# Side-chain changes in a nanobody modelled against RNA polymerase subunit sigma-24

The target is RNA polymerase subunit sigma-24 from unclassified Acidobacteriota, possibly a single domain of it.

Target sequence: MTAQEALFVSRLKANEDAAYDELVRTYSGPIYHVAYRMTGDAAEASDAVQDIFLKIFRNIGGFKGEAALKTWIFKIAFSEILNRLRWWKRRHRYATLSLDESPNGNTPGDGVADGGPTPEEVLQAKEREDAIQQALRRLSHEHRSIIVLRDIEGFSYTEIADVLGISMGTVKSRLARARADLKKSLMRYLSVRYL

Starting nanobody, numbered sequentially along the chain: EVQLVESGGGLVQAGGSLRLSCAASGSIFGLYLMRWYRQAPGKQRELVASIGYVGNIEYVDSVKGRFTISRDNAENTLYLQMNSLKPEDTAVYYCWDTLLWLLGLDYWGQGTQVTVSS

Computed backbone of the complex, before any changes:
Amino acid sequence: MTAQEALFVSRLKANEDAAYDELVRTYSGPIYHVAYRMTGDAAEASDAVQDIFLKIFRNIGGFKGEAALKTWIFKIAFSEILNRLRWWKRRHRYATLSLDESPNGNTPGDGVADGGPTPEEVLQAKEREDAIQQALRRLSHEHRSIIVLRDIEGFSYTEIADVLGISMGTVKSRLARARADLKKSLMRYLSVRYL
Amino acid sequence: EVQLVESGGGLVQAGGSLRLSCAASGSIFGLYLMRWYRQAPGKQRELVASIGYVGNIEYVDSVKGRFTISRDNAENTLYLQMNSLKPEDTAVYYCWDTLLWLLGLDYWGQGTQVTVSS
């Protein structure tokens, strides 16, 4: 933990309003993005962000600085997100079974037109983002977590091990399996003509 | 169709600066991990810097403090500001998109040549 980060943490522990405002400004976007990638739902992601910050505020006094502040924050974030996902899965298992084959937007190679950005190209990019988000949702929570941390947010293997509470060997093996599953899922929605 | 176009390279004297750009189209640019790589003649392509959506920036040790990676999600553009350039930084520089890699595509653009004279 850097000296600048240590000073910031001391301001948070001293309950400075400006430090808390800075924390929210710095981390709300990143936490929302992670929550959205994990849940696939903007409203659920927003609710998760609120709960995560409440937990951060309640627990910052006990933060010992043994890890980087970012790593500690995302440990709390993923714990909360995964708890929410497990709760929903247990209560809504049968409600989601009939939606595996969505009738809209599932045709692979729904072509991306070549050329400069047009209104049509903007719409096609949004449809592709929805397909990618659906592919993420088809992953197990464990596989989804490690893809989001590594391949979207760029956390190091050591940071991922700390955030998820797993060994480095598990990070590497789980990531390999998760990437294979994601690639299979993505091929349903994206053209294989990309080189 | 995804297109990644690197630009901003050139010939510069040691100690000088360059700003590289990577424009992306037809892709989910800015929502995934993006990277700069470089390849010197006769060497393997090596990671220079990476940037996650809003959180994580990493640099190889040889460029820390001299290079700055950034992204403009509204313009779908990735940047690499290179200061205090050294002859050892001479290489073709490439941008990289996690989505293409996940699809198993070995896509690399033309790159942009950076040449640093002594």

All structures and effects on binding described here are computed predictions, not measurements.

## The binder's three loops around target residues R150 to G154 and R179

The L33R change in the binder's CDR1 leaves the ranking about the same. Leucine lies against target residues I152 and G154, with a main-chain hydrogen bond to I152. In a shifted pose, arginine keeps that bond and forms a salt bridge with the target's D151, but it also approaches the positive R150 and R179. Attraction and repulsion may roughly cancel, and the starting design remains the running best.

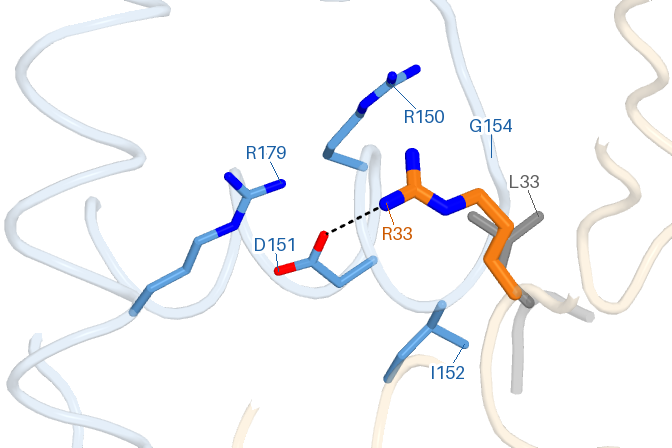
Close-up of L33R, with the old side chain in gray, the new one in orange, and target residues R150, D151, I152, G154 and R179 in blue. The close-ups each come from a single predicted structure, whose polar contacts are dashed; only those that persist from model to model count as bonds in the text.

L102A, in CDR3, ranks lower and is set aside. Leucine rests against the target's R179 and L182, whereas alanine only grazes K183. The pose moves, and the binder's W101 also loses its contact with R179. A methyl group is probably too small to cover this stretch of helix.

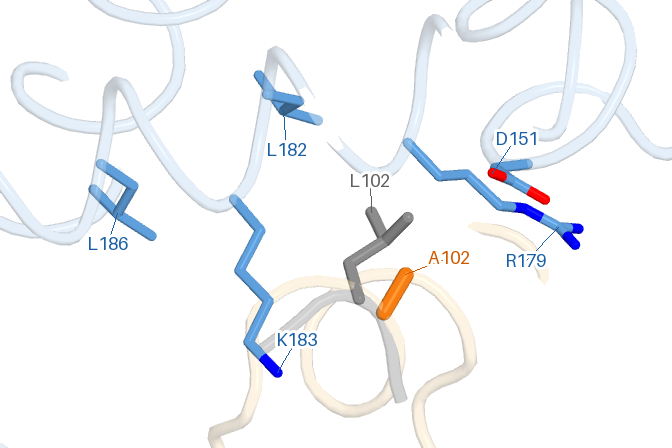
L102A, shown with target residues D151, R179, L182, K183 and L186.

With G52R in CDR2, predicted binding is far weaker, and the change is dropped. Glycine makes only glancing contact with the target's I152 and E153. The arginine variant cannot be placed reliably, so no new contacts can be read from it. There may be no room here for a long, charged side chain.

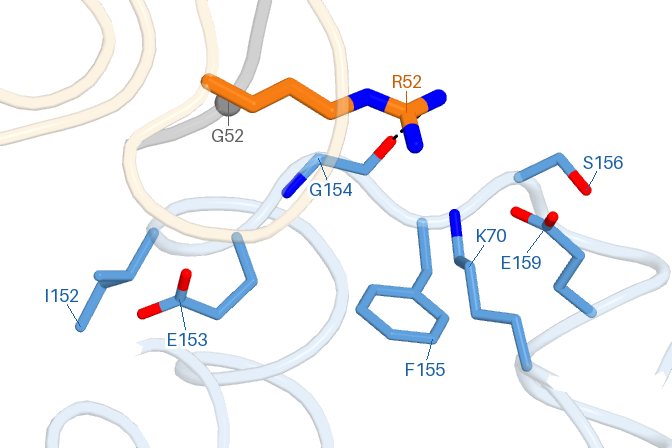
G52R beside target residues K70, I152, E153, G154 and F155.

L33P ranks higher and becomes the running best. Proline has no amide hydrogen to donate, and the main-chain bond to the target's I152 disappears, but the ring sits against D151, I152 and G154. As the pose adjusts, the binder's R35 gains a hydrogen bond to the backbone of target R150, though it also nears the like-charged R179. The binder's E58 forms a salt bridge with R150. That bridge also appears with L33R, so it is unlikely to explain the gain alone; the compact, rigid ring may suit this surface better.

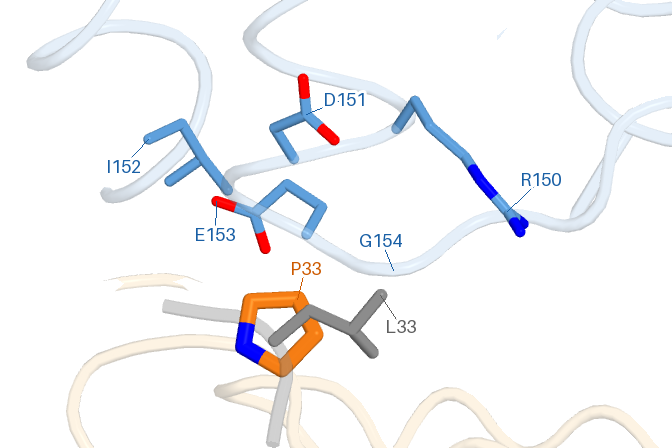
L33P against target residues R150 through G154.

Y32F, made next to the new proline, is far inferior by the score and is not kept. In the running best, the tyrosine hydrogen-bonds to the target's E129 and contacts both E129 and I152. With phenylalanine, no dependable arrangement of the complex emerges. Since the two side chains differ only by a hydroxyl, that group probably helps fix CDR1 in place.

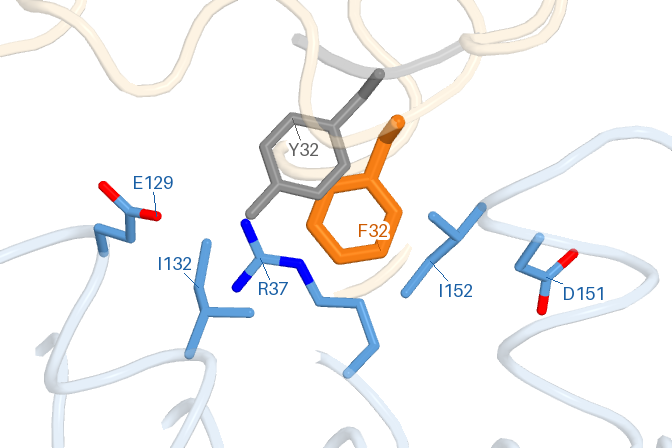
Y32F near target residues R37, E129, I132, D151 and I152.

The W101D variant is predicted to bind more tightly and takes over as the running best, carrying P33 with it. Tryptophan lies against the target's D151 and R179. Aspartate keeps contact with R179 and adds a salt bridge to it, while the binder's T98 regains a hydrogen bond to the backbone of D151 and its L102 comes against D151. These gains seem to outweigh the cost of placing one carboxylate near another, that of D151.

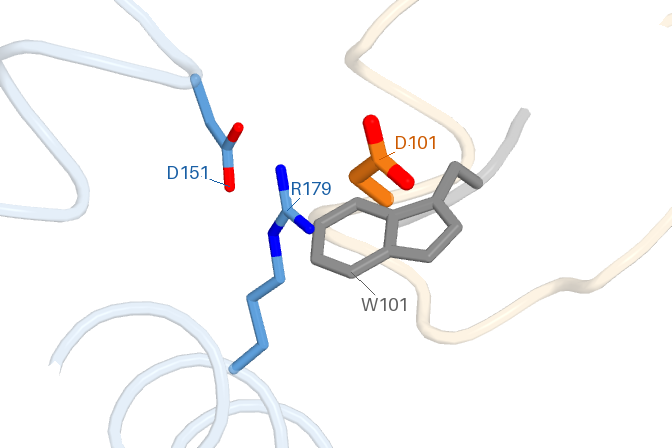
W101D with target residues D151 and R179.

## CDR1 between target residues R37, E129 and I152

Y32F, now on the design with P33 and D101, again ranks far lower, so tyrosine stays. Here its hydroxyl bonds to both R37 and E129 of the target. Phenylalanine can make neither bond and settles against I132 and I152. In the altered pose, the binder's S27 and I28 reach target R128, but its P33 leaves G154 and its R35 loses the bond to the backbone of R150. Nonpolar contact appears to be a poor substitute for the hydroxyl's bonds.

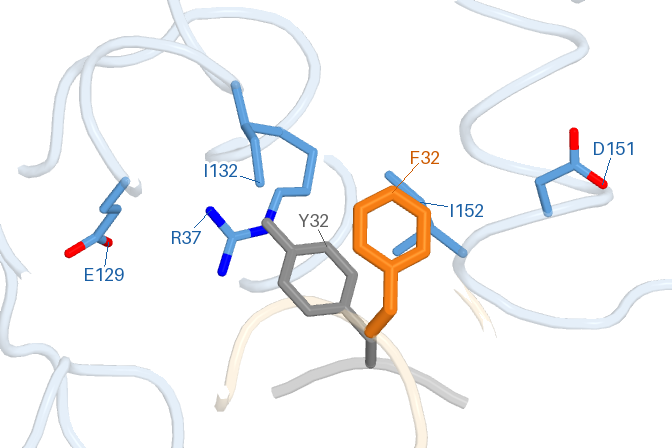
Y32F among target residues R37, E129, I132 and I152.

Predicted binding is much weaker with P33R, which is discarded. Proline lies along the target's D151 to G154. Arginine hydrogen-bonds to the backbone of R150 and pairs its main chain with D151, but it brings a positive charge close to R150 and R179. The pose also shifts, and the binder's Y32 loses its bonds to R37 and E129. Arginine was about level with leucine on the starting design, but here it displaces a proline that seems to support the neighboring contacts.

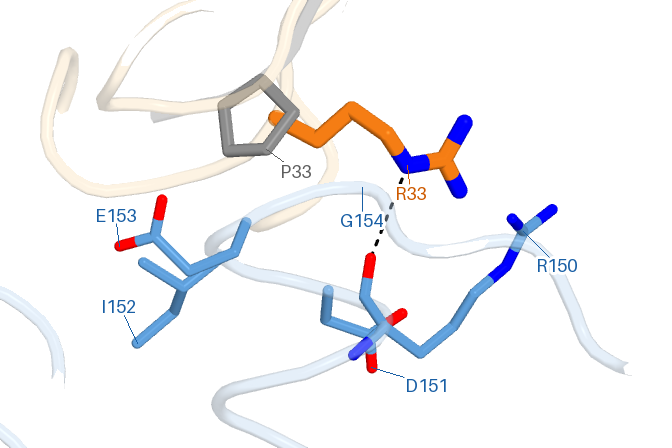
P33R alongside target residues R150, D151, I152 and G154.

## CDR3 and CDR2 along the target's R150 to S156 segment and K183 helix

T98Y, in CDR3, ranks far below the running best and is not adopted. Threonine touches the target's D151 and hydrogen-bonds to its backbone. The tyrosine variant yields no trustworthy model of the complex. A plausible reading is that the aromatic ring is too large for a site where a short hydroxyl side chain fits.

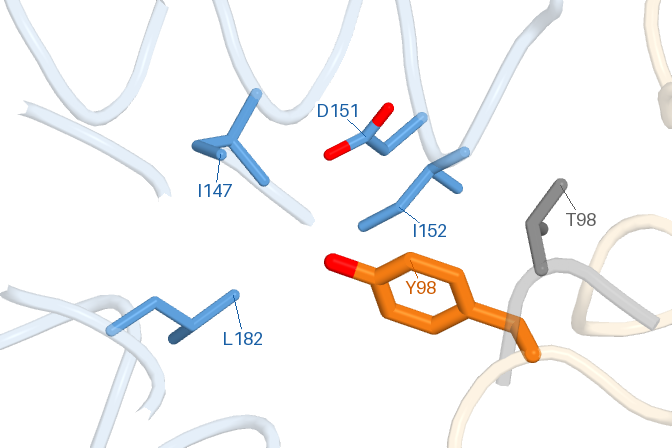
T98Y with target residues I147, D151, I152 and L182.

G104W is inferior by the score, and glycine is retained. The glycine backbone hydrogen-bonds to the target's K183. Tryptophan spreads over K183, L186 and M187 but gives up that bond, while the binder's T98 and L102 lose their packing with D151 and L182, respectively. The added surface apparently does not repay the disturbance to the rest of CDR3.

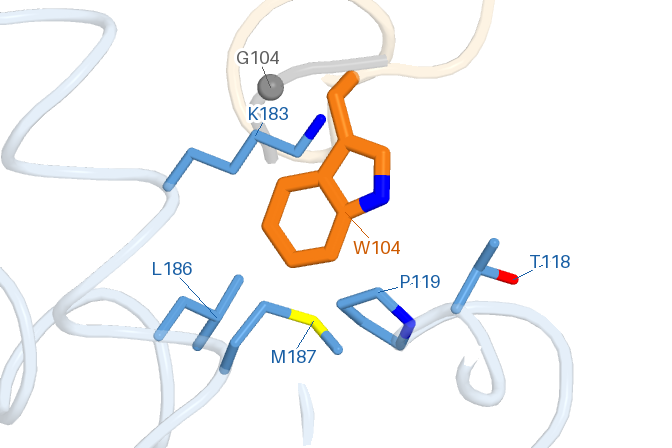
G104W next to target residues K183, L186 and M187.

Making E58I on the CDR2 side gives a variant predicted to bind far more weakly, and it is rejected. Glutamate forms a salt bridge with the target's R150 and touches S156; isoleucine keeps only the S156 contact. The binder's R35 also loses its bond to the backbone of R150, and its T98 no longer rests against D151. The negative charge may both hold R150 and make the nearby positive R35 tolerable.

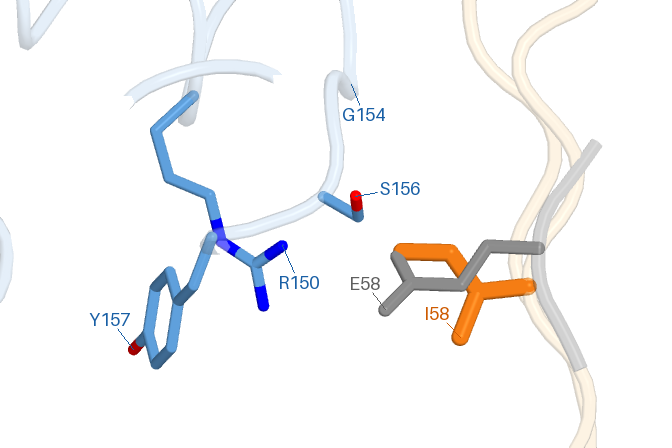
E58I near target residues R150, G154, S156 and Y157.

L103P ranks much lower and leaves the running best unchanged. In this design, the leucine contacts the target's R128 and I132, whereas proline merely brushes L190. The nanobody repositions, gaining a salt bridge from its D97 to target R128 but losing the Y32 bond to R37 and the R35 bond to the backbone of R150. Proline probably both removes useful nonpolar contact and constrains CDR3 in an unsuitable shape.

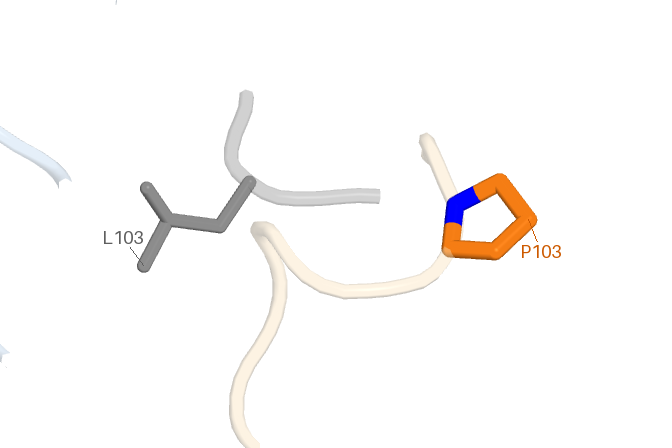
L103P, with the old binder laid onto the new pose and no target residue close enough to be drawn.

V54S, in CDR2, is superior by the score and joins P33 and D101 in the running best. Valine touches the target's P30. Serine preserves that contact and adds a hydrogen bond to E153, with no other contacts gained or lost. A small hydroxyl side chain seems well matched to a site with a carboxylate within reach.

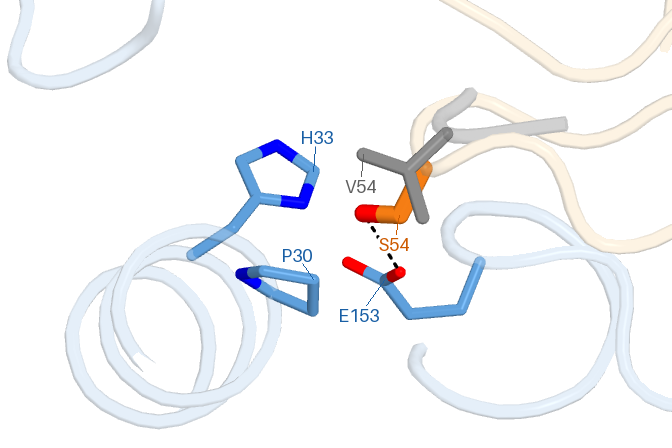
V54S with target residues P30, H33 and E153.

## CDR1 and CDR3 around target residues I132, D151 and K183

On the design that includes S54, Y32F once more makes predicted binding far weaker and is left out. The tyrosine's bonds to target R37 and E129 vanish, and phenylalanine lies against I132 and D151 in a displaced pose. The binder's L31 moves onto R37 and I132, while P33 and R35 lose their contacts with G154 and R150, respectively. The same large loss in three backgrounds points strongly to the hydroxyl as an anchor.

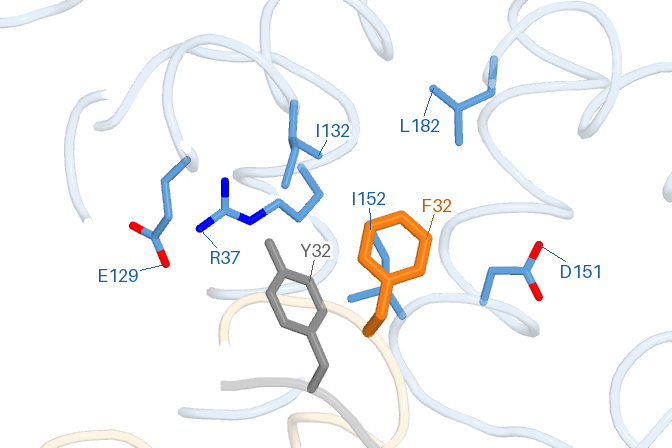
Y32F with target residues R37, E129, I132, D151 and I152.

G104Q ranks below the running best and is not carried forward. Glutamine touches the target's K183, but the backbone hydrogen bond that glycine makes to it is gone. The binder's R35 and T98 also lose their packing with R150 and D151, respectively. Because a polar side chain and an aromatic one both fare worse here, the loop may depend on glycine's small size or backbone freedom.

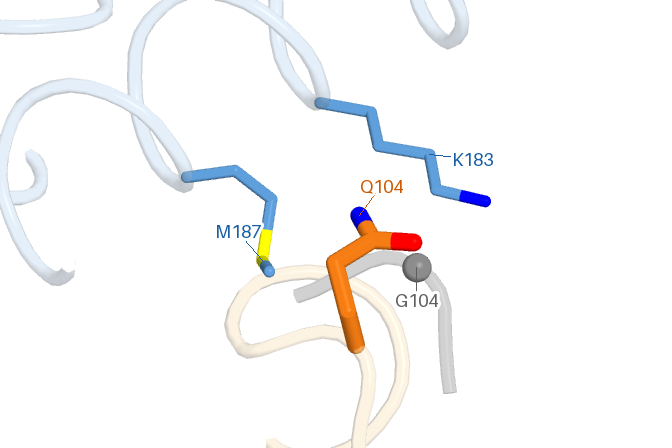
G104Q beside target residues K183 and M187.

The L99W variant is predicted to bind more weakly, so leucine remains. Leucine contacts the target's R128. Tryptophan reaches into a largely nonpolar patch formed by I132, I147, I152 and L182, and hydrogen-bonds to the backbone of D151. However, the pose shifts, the binder's T98 loses both its bond and its packing with D151, and its R35 no longer rests against R150. Filling the patch seems to cost more in displaced neighbors than it returns.

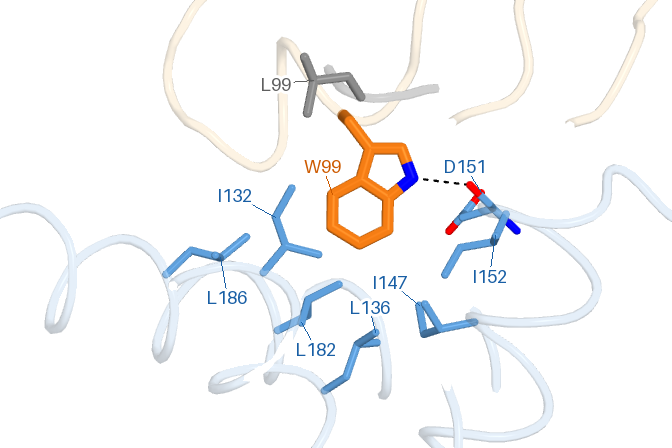
L99W among target residues I132, I147, D151, I152 and L182.

P33Q is inferior by the score, and proline is kept. Glutamine trades the ring's packing against target D151, I152 and G154 for hydrogen bonds to the backbones of R150 and D151. As with P33R, the pose moves and the binder's Y32 loses its bonds to R37 and E129. Glutamine is neutral, so charge repulsion cannot be the whole explanation at this position; proline more likely helps set the loop in a way that serves Y32.

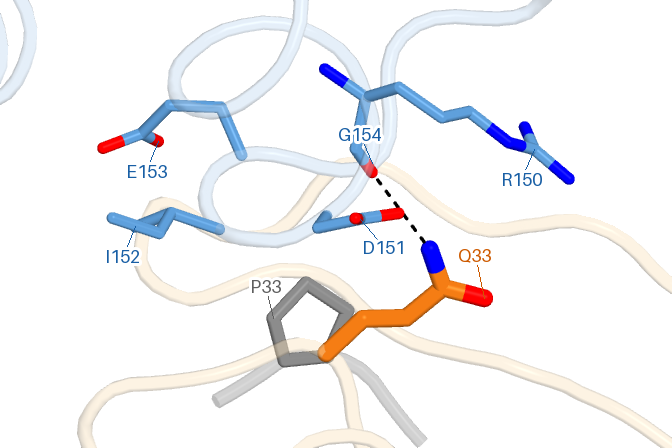
P33Q along target residues R150 through G154.

## The resulting interface

The best design overall carries L33P, V54S and W101D. It ranks far higher than the starting nanobody, and its interface is predicted with confidence.

Final sequence: EVQLVESGGGLVQAGGSLRLSCAASGSIFGLYPMRWYRQAPGKQRELVASIGYSGNIEYVDSVKGRFTISRDNAENTLYLQMNSLKPEDTAVYYCWDTLLDLLGLDYWGQGTQVTVSS

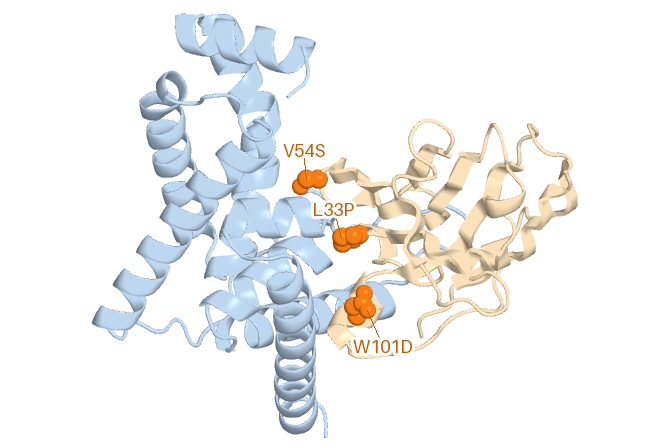
The whole final complex, with the target in pale blue, the binder in pale orange, and the side chains that differ from the start as orange spheres.

The predictions favor a binder that fits closely around the target's R150 to G154 segment and meets the surrounding charges with polar partners. In CDR1, that means tyrosine at 32, bonding to target R37 and E129, followed by proline at 33. Acidic side chains are preferred at binder positions 58 and 101, opposite R150 and R179. Short hydroxyl side chains suit positions 54 and 98, where they reach E153 and the backbone of D151. Leucine is favored over the replacements tried at 99, 102 and 103, where it meets target R128, L182 and L186, respectively, and glycine at 104 preserves the backbone bond to K183.

The predictions disfavor removing the hydroxyl at 32 or the charge at 58, shortening the side chain at 102, and placing proline at 103. They also disfavor long polar side chains in place of P33 and added bulk at 52, 98, 99 or 104. On this surface, new contacts tend not to help when they dislodge the hydrogen bonds already holding the loops.